Engineer: The target is the phage gp6-like head-tail connector protein from Bacillaceae.

Target sequence: MHISHSGEDDNLKRLLSFSLAFVKDKCGDFNISGETNLDIRAKELVFERTRYAYNDAVEYFDDNFLSDIVGLSLDILFIQEVETDEGI

Starting binder sequence: RSAGSRRNQARIRILRAGTLNPVEESFAIRAILFEASRMLRAYKRTGSERIRRELIEDLEELADYVKRHDPVQKAKAMAVINKLLRKAA

Analyst: All structures and outcomes here are computed predictions, plausible but not confirmed by measurement.

Engineer: What does F34D/Q73L/K83I do to the starting binder?

Analyst: Binder F34, on helix 2, grazes target L77. Q73, in a binder loop, hydrogen-bonds to target S67 and rests against V70 and G71, while K83, on helix 4, lies along target F78, E81 and V82. Predicted affinity is much lower for this candidate. The pose shifts and the leucine loses the hydrogen bonds, though the isoleucine keeps the lysine's neighbors. The loosened loop may contribute, but no mutation can be singled out. The start remains the running best.

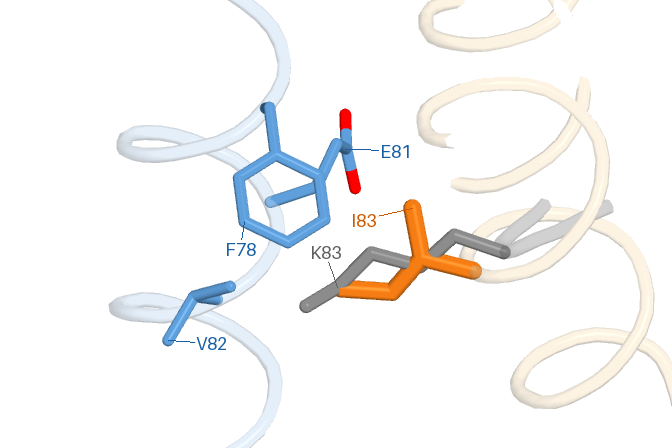
Binder K83I beside target F78, E81 and V82, with the old side chain gray, the new one orange and target residues blue. The close-ups each come from a single predicted structure, whose polar contacts are dashed; a bond that most other predictions lack is treated as absent in the text.

Engineer: What about F27I?

Analyst: Binder F27, on helix 2, sits against target K26 and I69. With isoleucine, predicted affinity is far lower, so phenylalanine stays. The binder cannot be placed reliably, leaving no new contacts to read. Perhaps a short, branched side chain cannot cover the surface that a flat ring does.

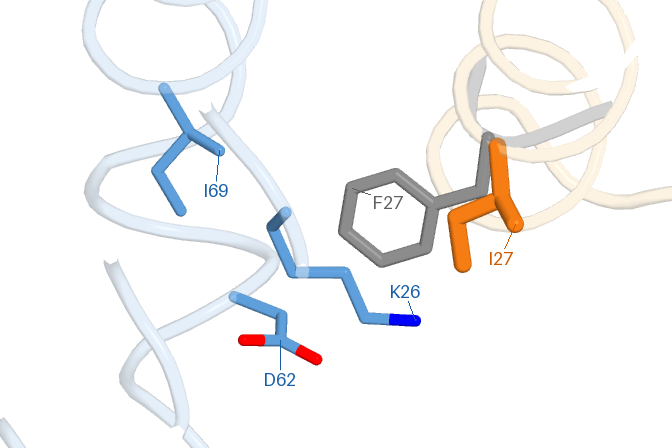
Binder F27I, overlaid on the earlier pose, with target K26, D62 and I69.

Engineer: And F34W?

Analyst: Binder F34 makes only glancing contact with target L77. Tryptophan gives higher predicted affinity, and this candidate becomes the running best. The indole lies against target C27, G28, I76, L77 and Q80 and hydrogen-bonds to S73. It probably fills space that phenylalanine leaves open, and its ring NH offers a donor that phenylalanine lacks.

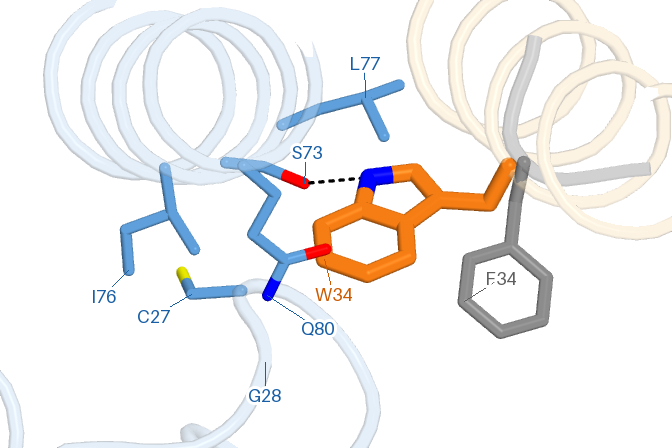
Binder F34W among target C27, G28, S73, I76, L77 and Q80.

Engineer: How does V23R/F27Y/A79W fare?

Analyst: On binder helix 2, V23 touches target D62, D63 and L66, and F27 now meets target K26, D62, L66 and I69. A79, on helix 4, touches target F78. Predicted affinity comes out much lower, and the set is dropped. No dependable complex emerges. All three side chains grow, so crowding is plausible, but their effects cannot be separated.

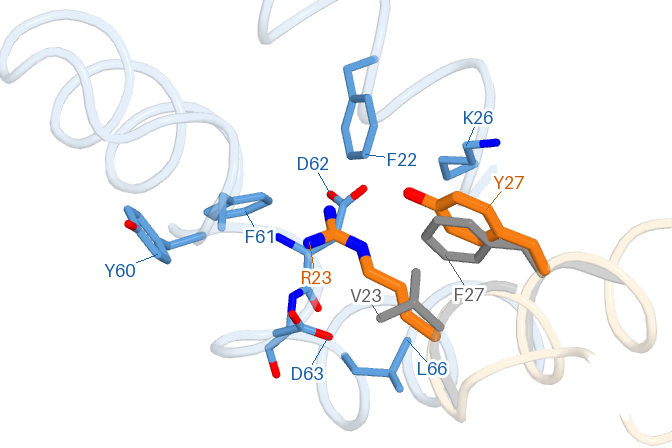
Binder F27Y and V23R, overlaid on the earlier pose, near target F22, K26, D62, D63 and L66.

Engineer: What happens with S26K?

Analyst: Binder S26, on helix 2, rests against target L66. The mutation leaves predicted affinity far lower, and serine is retained. The binder's placement becomes uncertain, so I can only infer that a long, charged side chain fits poorly beside that leucine.

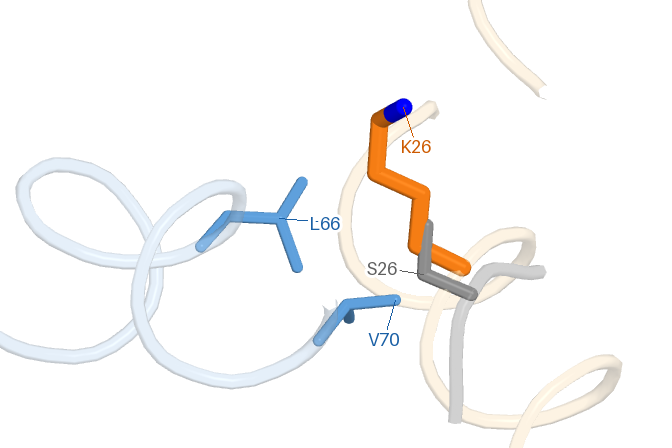
Binder S26K near target L66 and V70.

Engineer: What does I14A do?

Analyst: Binder I14 is on helix 1 and has no consistent contact with the target. Predicted affinity is higher, so I14A joins F34W in the running best. Alanine makes no consistent contact either, and the interface does not explain the gain.

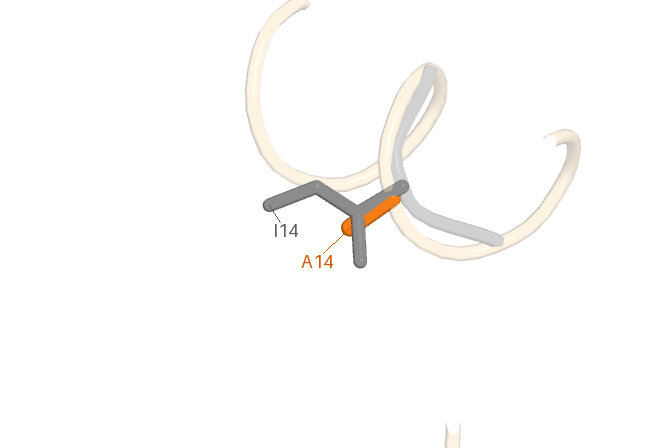
Binder I14A, with no target residue close enough to draw.

Engineer: How about P22R/R30V/Q73H?

Analyst: On binder helix 2, P22 skims target L66, while R30 leans on target K26 and hydrogen-bonds to its backbone. Binder Q73 bonds to target S67 and touches V70 and G71. Together the mutations give higher predicted affinity, and all three carry forward. The arginine settles against target L66 and the valine against S73, while the histidine preserves the S67 hydrogen bonds and also packs against that serine. Binder F27 additionally reaches target F22. Closer packing may outweigh the lost backbone bond, but the credit belongs to the set.

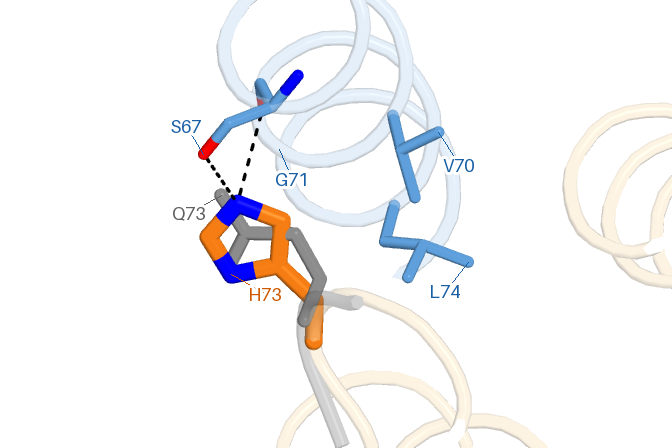
Binder Q73H with target S67, V70, G71 and L74.

Engineer: What is predicted for F27W?

Analyst: Binder F27 now nestles among target F22, K26, D62, L66 and I69. Predicted affinity is about unchanged, so the running best keeps phenylalanine. Tryptophan touches the same residues, suggesting that this patch accepts a larger aromatic ring without rewarding it.

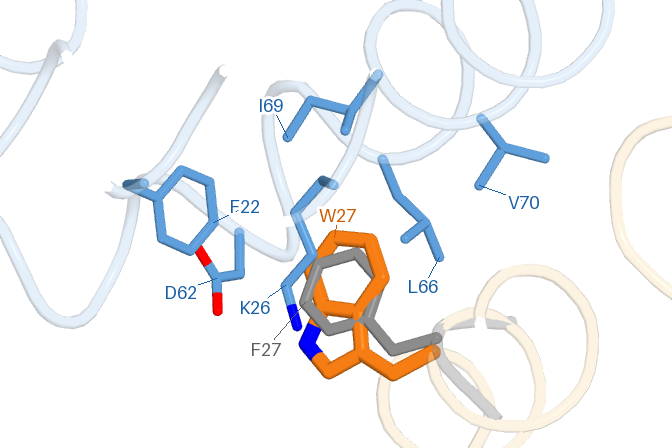
Binder F27W among target F22, K26, D62, L66 and I69.

Engineer: And F27E/L40T/K83N?

Analyst: Binder F27 occupies that same patch, and L40, on helix 2, brushes target E81. Binder K83 lies along target F78, E81 and V82 and forms a salt bridge with D85. This candidate has lower predicted affinity and is set aside. The glutamate pairs with target K26 but sits near the negative D62 and loses the ring's packing. The threonine has no stable contact, and the asparagine keeps only target F78. The new salt bridge probably cannot repay the lost packing, though the three mutations are not separated.

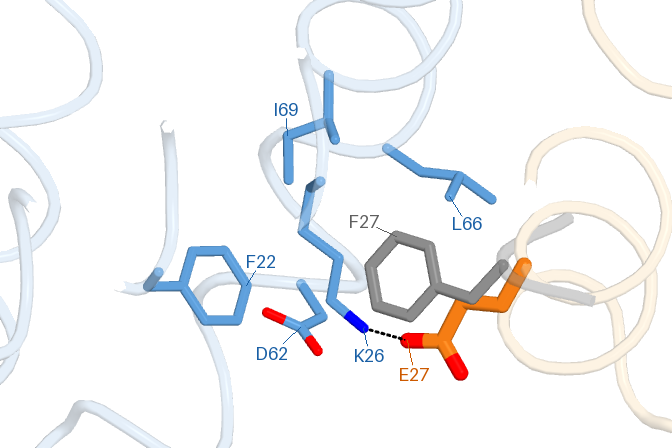
Binder F27E with target F22, K26, D62, L66 and I69.

Engineer: What comes of L84Y?

Analyst: Binder L84, on helix 4, touches target E81. Predicted affinity holds roughly level, and leucine stays. Tyrosine contacts target L77 and hydrogen-bonds to its backbone, but binder S37 and R41 lose their polar links to target E81. The gains and losses may cancel.

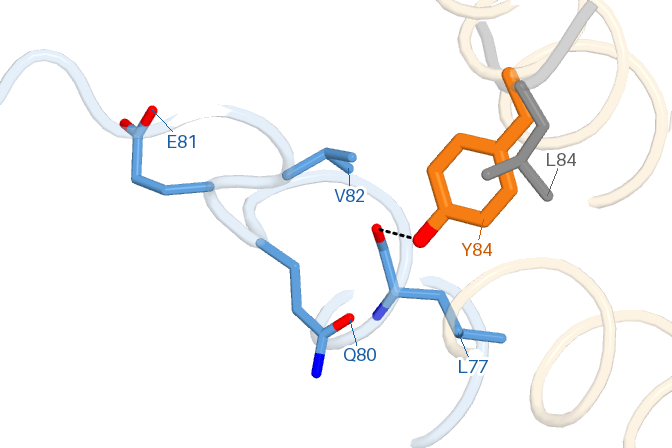
Binder L84Y near target L77, Q80, E81 and V82.

Engineer: How does S26L/V30N/W34L compare?

Analyst: Binder S26 touches target L66, and binder V30 touches target S73. Binder W34 spans target C27, G28, I76 and L77 and bonds to S73. Predicted affinity is lower, so none is kept. The leucine at 26 reaches target L66 and V70, and the asparagine hydrogen-bonds to target S73 and the K26 backbone. The leucine at 34 retains only target L77. Losing the indole's broad contact is a plausible cost, although either accompanying mutation could also hurt.

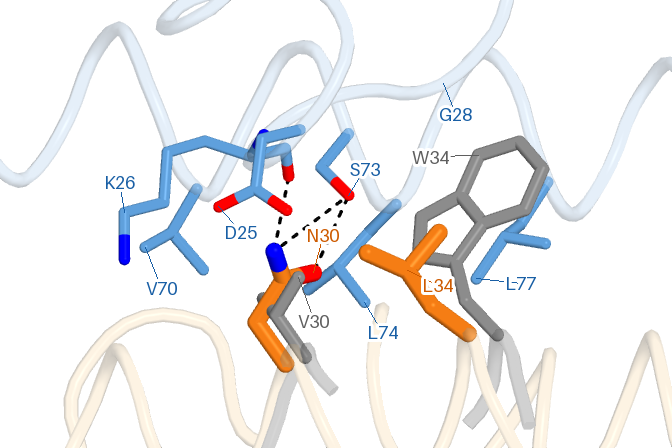
Binder W34L and V30N near target K26, G28, S73 and L77.

Engineer: What about L33M?

Analyst: Binder L33, on helix 2, only just reaches target L74 and L77. There is little change in predicted affinity, and the running best stands. Methionine rests more fully on target L74, while binder A79 loses target F78, which may amount to an even trade.

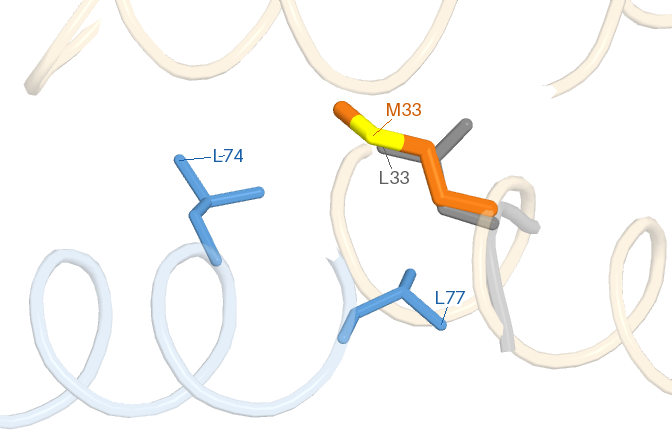
Binder L33M beside target L74 and L77.

Engineer: And V30H?

Analyst: Binder V30 sits against target S73. Histidine makes predicted affinity much lower, so valine stays. The ring touches target K26 and hydrogen-bonds to its backbone and to S73, while binder V80 loses target L74. Arginine, asparagine and histidine all bond to that backbone, yet each appears in a design that trails the running best. Burying a polar group here may cost more than its hydrogen bonds return.

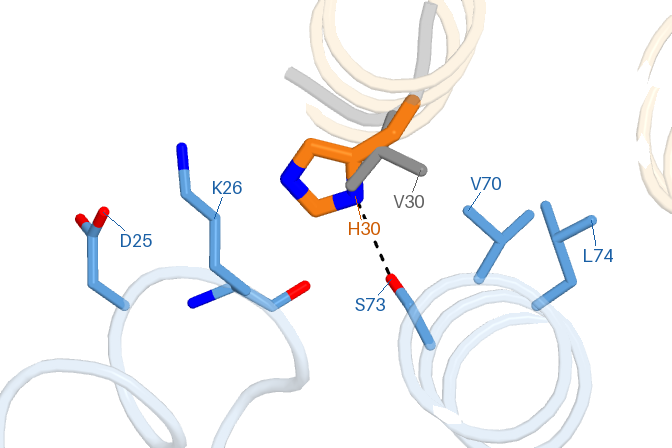
Binder V30H with target D25, K26, V70, S73 and L74.

Engineer: What is the effect of V80L?

Analyst: Binder V80, on helix 4, meets the hydrophobic cluster of target L74, L77 and F78. Predicted affinity is much the same, and the mutation is not adopted. Leucine contacts the same cluster, so either aliphatic side chain seems to serve.

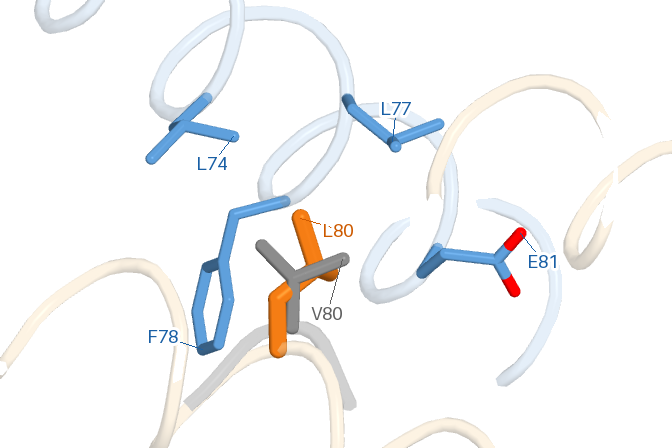
Binder V80L against target L74, L77, F78 and E81.

Engineer: How does K76T do?

Analyst: Binder K76, on helix 4, lies against target L74 and D75 and forms a salt bridge with the latter. The candidate is about level in predicted affinity, and lysine remains. Threonine keeps only target L74, which suggests that the salt bridge adds little, as is common when water competes for the charges.

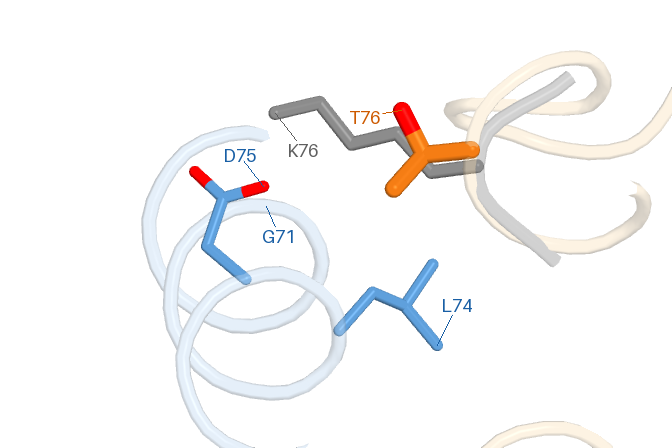
Binder K76T near target G71, L74 and D75.

Engineer: What happens with R22W/S26W/S37Y?

Analyst: Binder R22 and S26 both touch target L66, and S37, further along helix 2, hydrogen-bonds to target Q80 and E81. Predicted affinity is far lower, and the set is discarded. Both tryptophans contact target L66, the one at 26 also reaching V70. The tyrosine lies over target L77, Q80 and E81, still bonding to Q80. However, binder R41 loses its salt bridge to target E81, and V72, in the binder loop, loses target L66 and V70. The large rings may prop neighboring contacts apart, though none can be blamed alone.

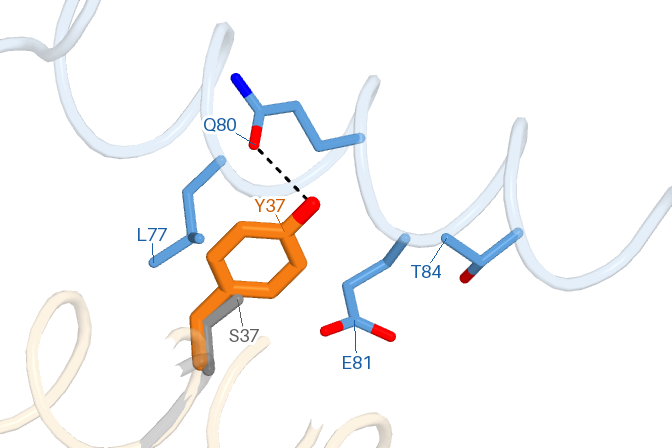
Binder S37Y with target L77, Q80, E81 and T84.

Engineer: And W34H/R53E/V80L?

Analyst: Binder W34 covers target C27, G28, I76 and L77 and bonds to S73. R53, on binder helix 3, has no lasting target contact, and binder V80 meets target L74, L77 and F78. Predicted affinity hardly moves, so the running best is unchanged. Histidine keeps target C27, L77 and the S73 bond, glutamate makes no regular contact, and leucine touches target L77 and F78. A ring able to hydrogen-bond may matter more at 34 than sheer size, although the other mutations could mask a cost.

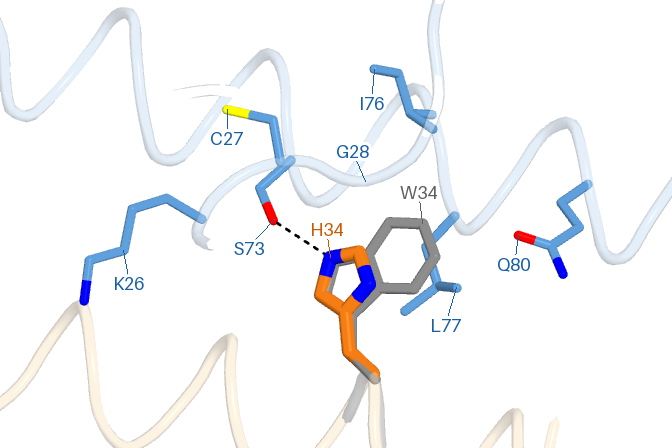
Binder W34H among target C27, G28, S73, I76 and L77.

Engineer: What does K83G do?

Analyst: Binder K83 runs along target F78, E81 and V82 and pairs with D85. With glycine, predicted affinity is essentially unchanged, and lysine is kept. Glycine merely grazes target V82, while binder K87 picks up contact with that residue. The side chain at 83 appears dispensable despite its many neighbors.

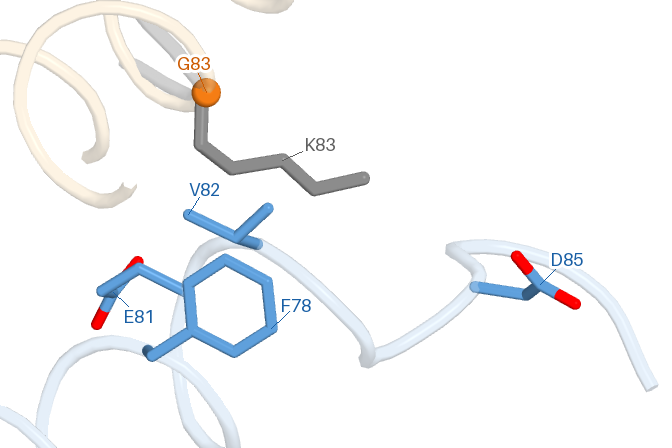
Binder K83G near target F78, E81, V82 and D85.

Engineer: How about R22P/S37V/K83L?

Analyst: Binder R22 touches target L66, binder S37 bonds to target Q80 and E81, and binder K83 has the contacts just described. Predicted affinity stays about where it is, and the set is not carried forward. Proline skims target L66, valine trades the hydrogen bonds for packing against target L77 and E81, and leucine touches target F78 and E81. These positions seem tolerant of such changes, though opposing effects could be hidden.

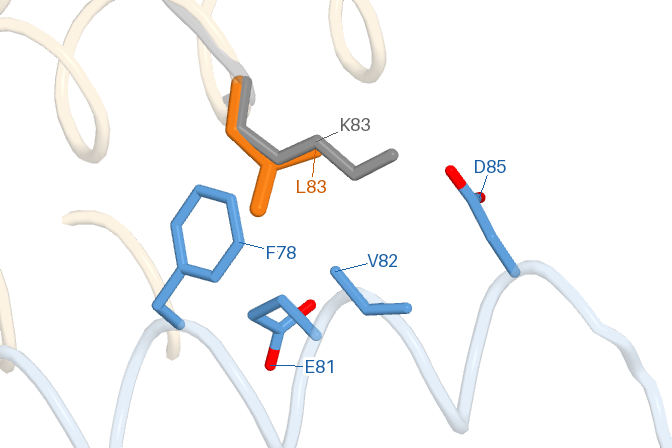
Binder K83L beside target F78, E81, V82 and D85.

Engineer: Which design is best overall?

Analyst: The candidate carrying I14A/P22R/R30V/F34W/Q73H, which has much higher predicted affinity than the start and a confidently modelled interface.

Its sequence is: RSAGSRRNQARIRALRAGTLNRVEESFAIVAILWEASRMLRAYKRTGSERIRRELIEDLEELADYVKRHDPVHKAKAMAVINKLLRKAA

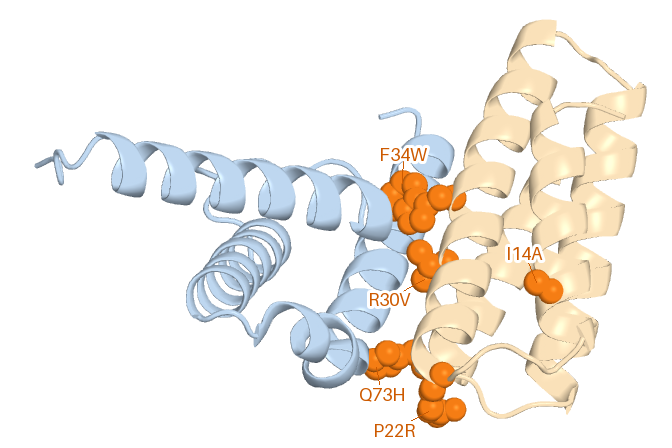
The final complex, with the target pale blue, the binder pale orange and side chains that differ from the start as orange spheres.

Engineer: What does this target want from a binder?

Analyst: The predictions favor two aromatic anchors on binder helix 2. Position 27 suits phenylalanine or tryptophan, against target F22, K26, D62, L66 and I69. Position 34 suits a ring that packs near target C27 and L77 and hydrogen-bonds to S73, with tryptophan the best supported. Nearby, they favor compact binder residues, serine at 26 and valine at 30.

In the binder loop, V72 packs against the target, and histidine or glutamine at 73 bonds to target S67. On helix 4, valine or leucine at 80 covers the hydrophobic patch around target L77 and F78. The salt bridges from binder 76 and 83 each appear optional, and alanine at 14 is favored for reasons the contacts do not show.

The predictions disfavor isoleucine at binder 27, lysine at 26 and histidine at 30. Less directly, combined mutations argue against glutamate at 27, aspartate or leucine at 34, and adding several bulky side chains at once. Overall, they favor preserving close packing over adding polar contacts at its expense.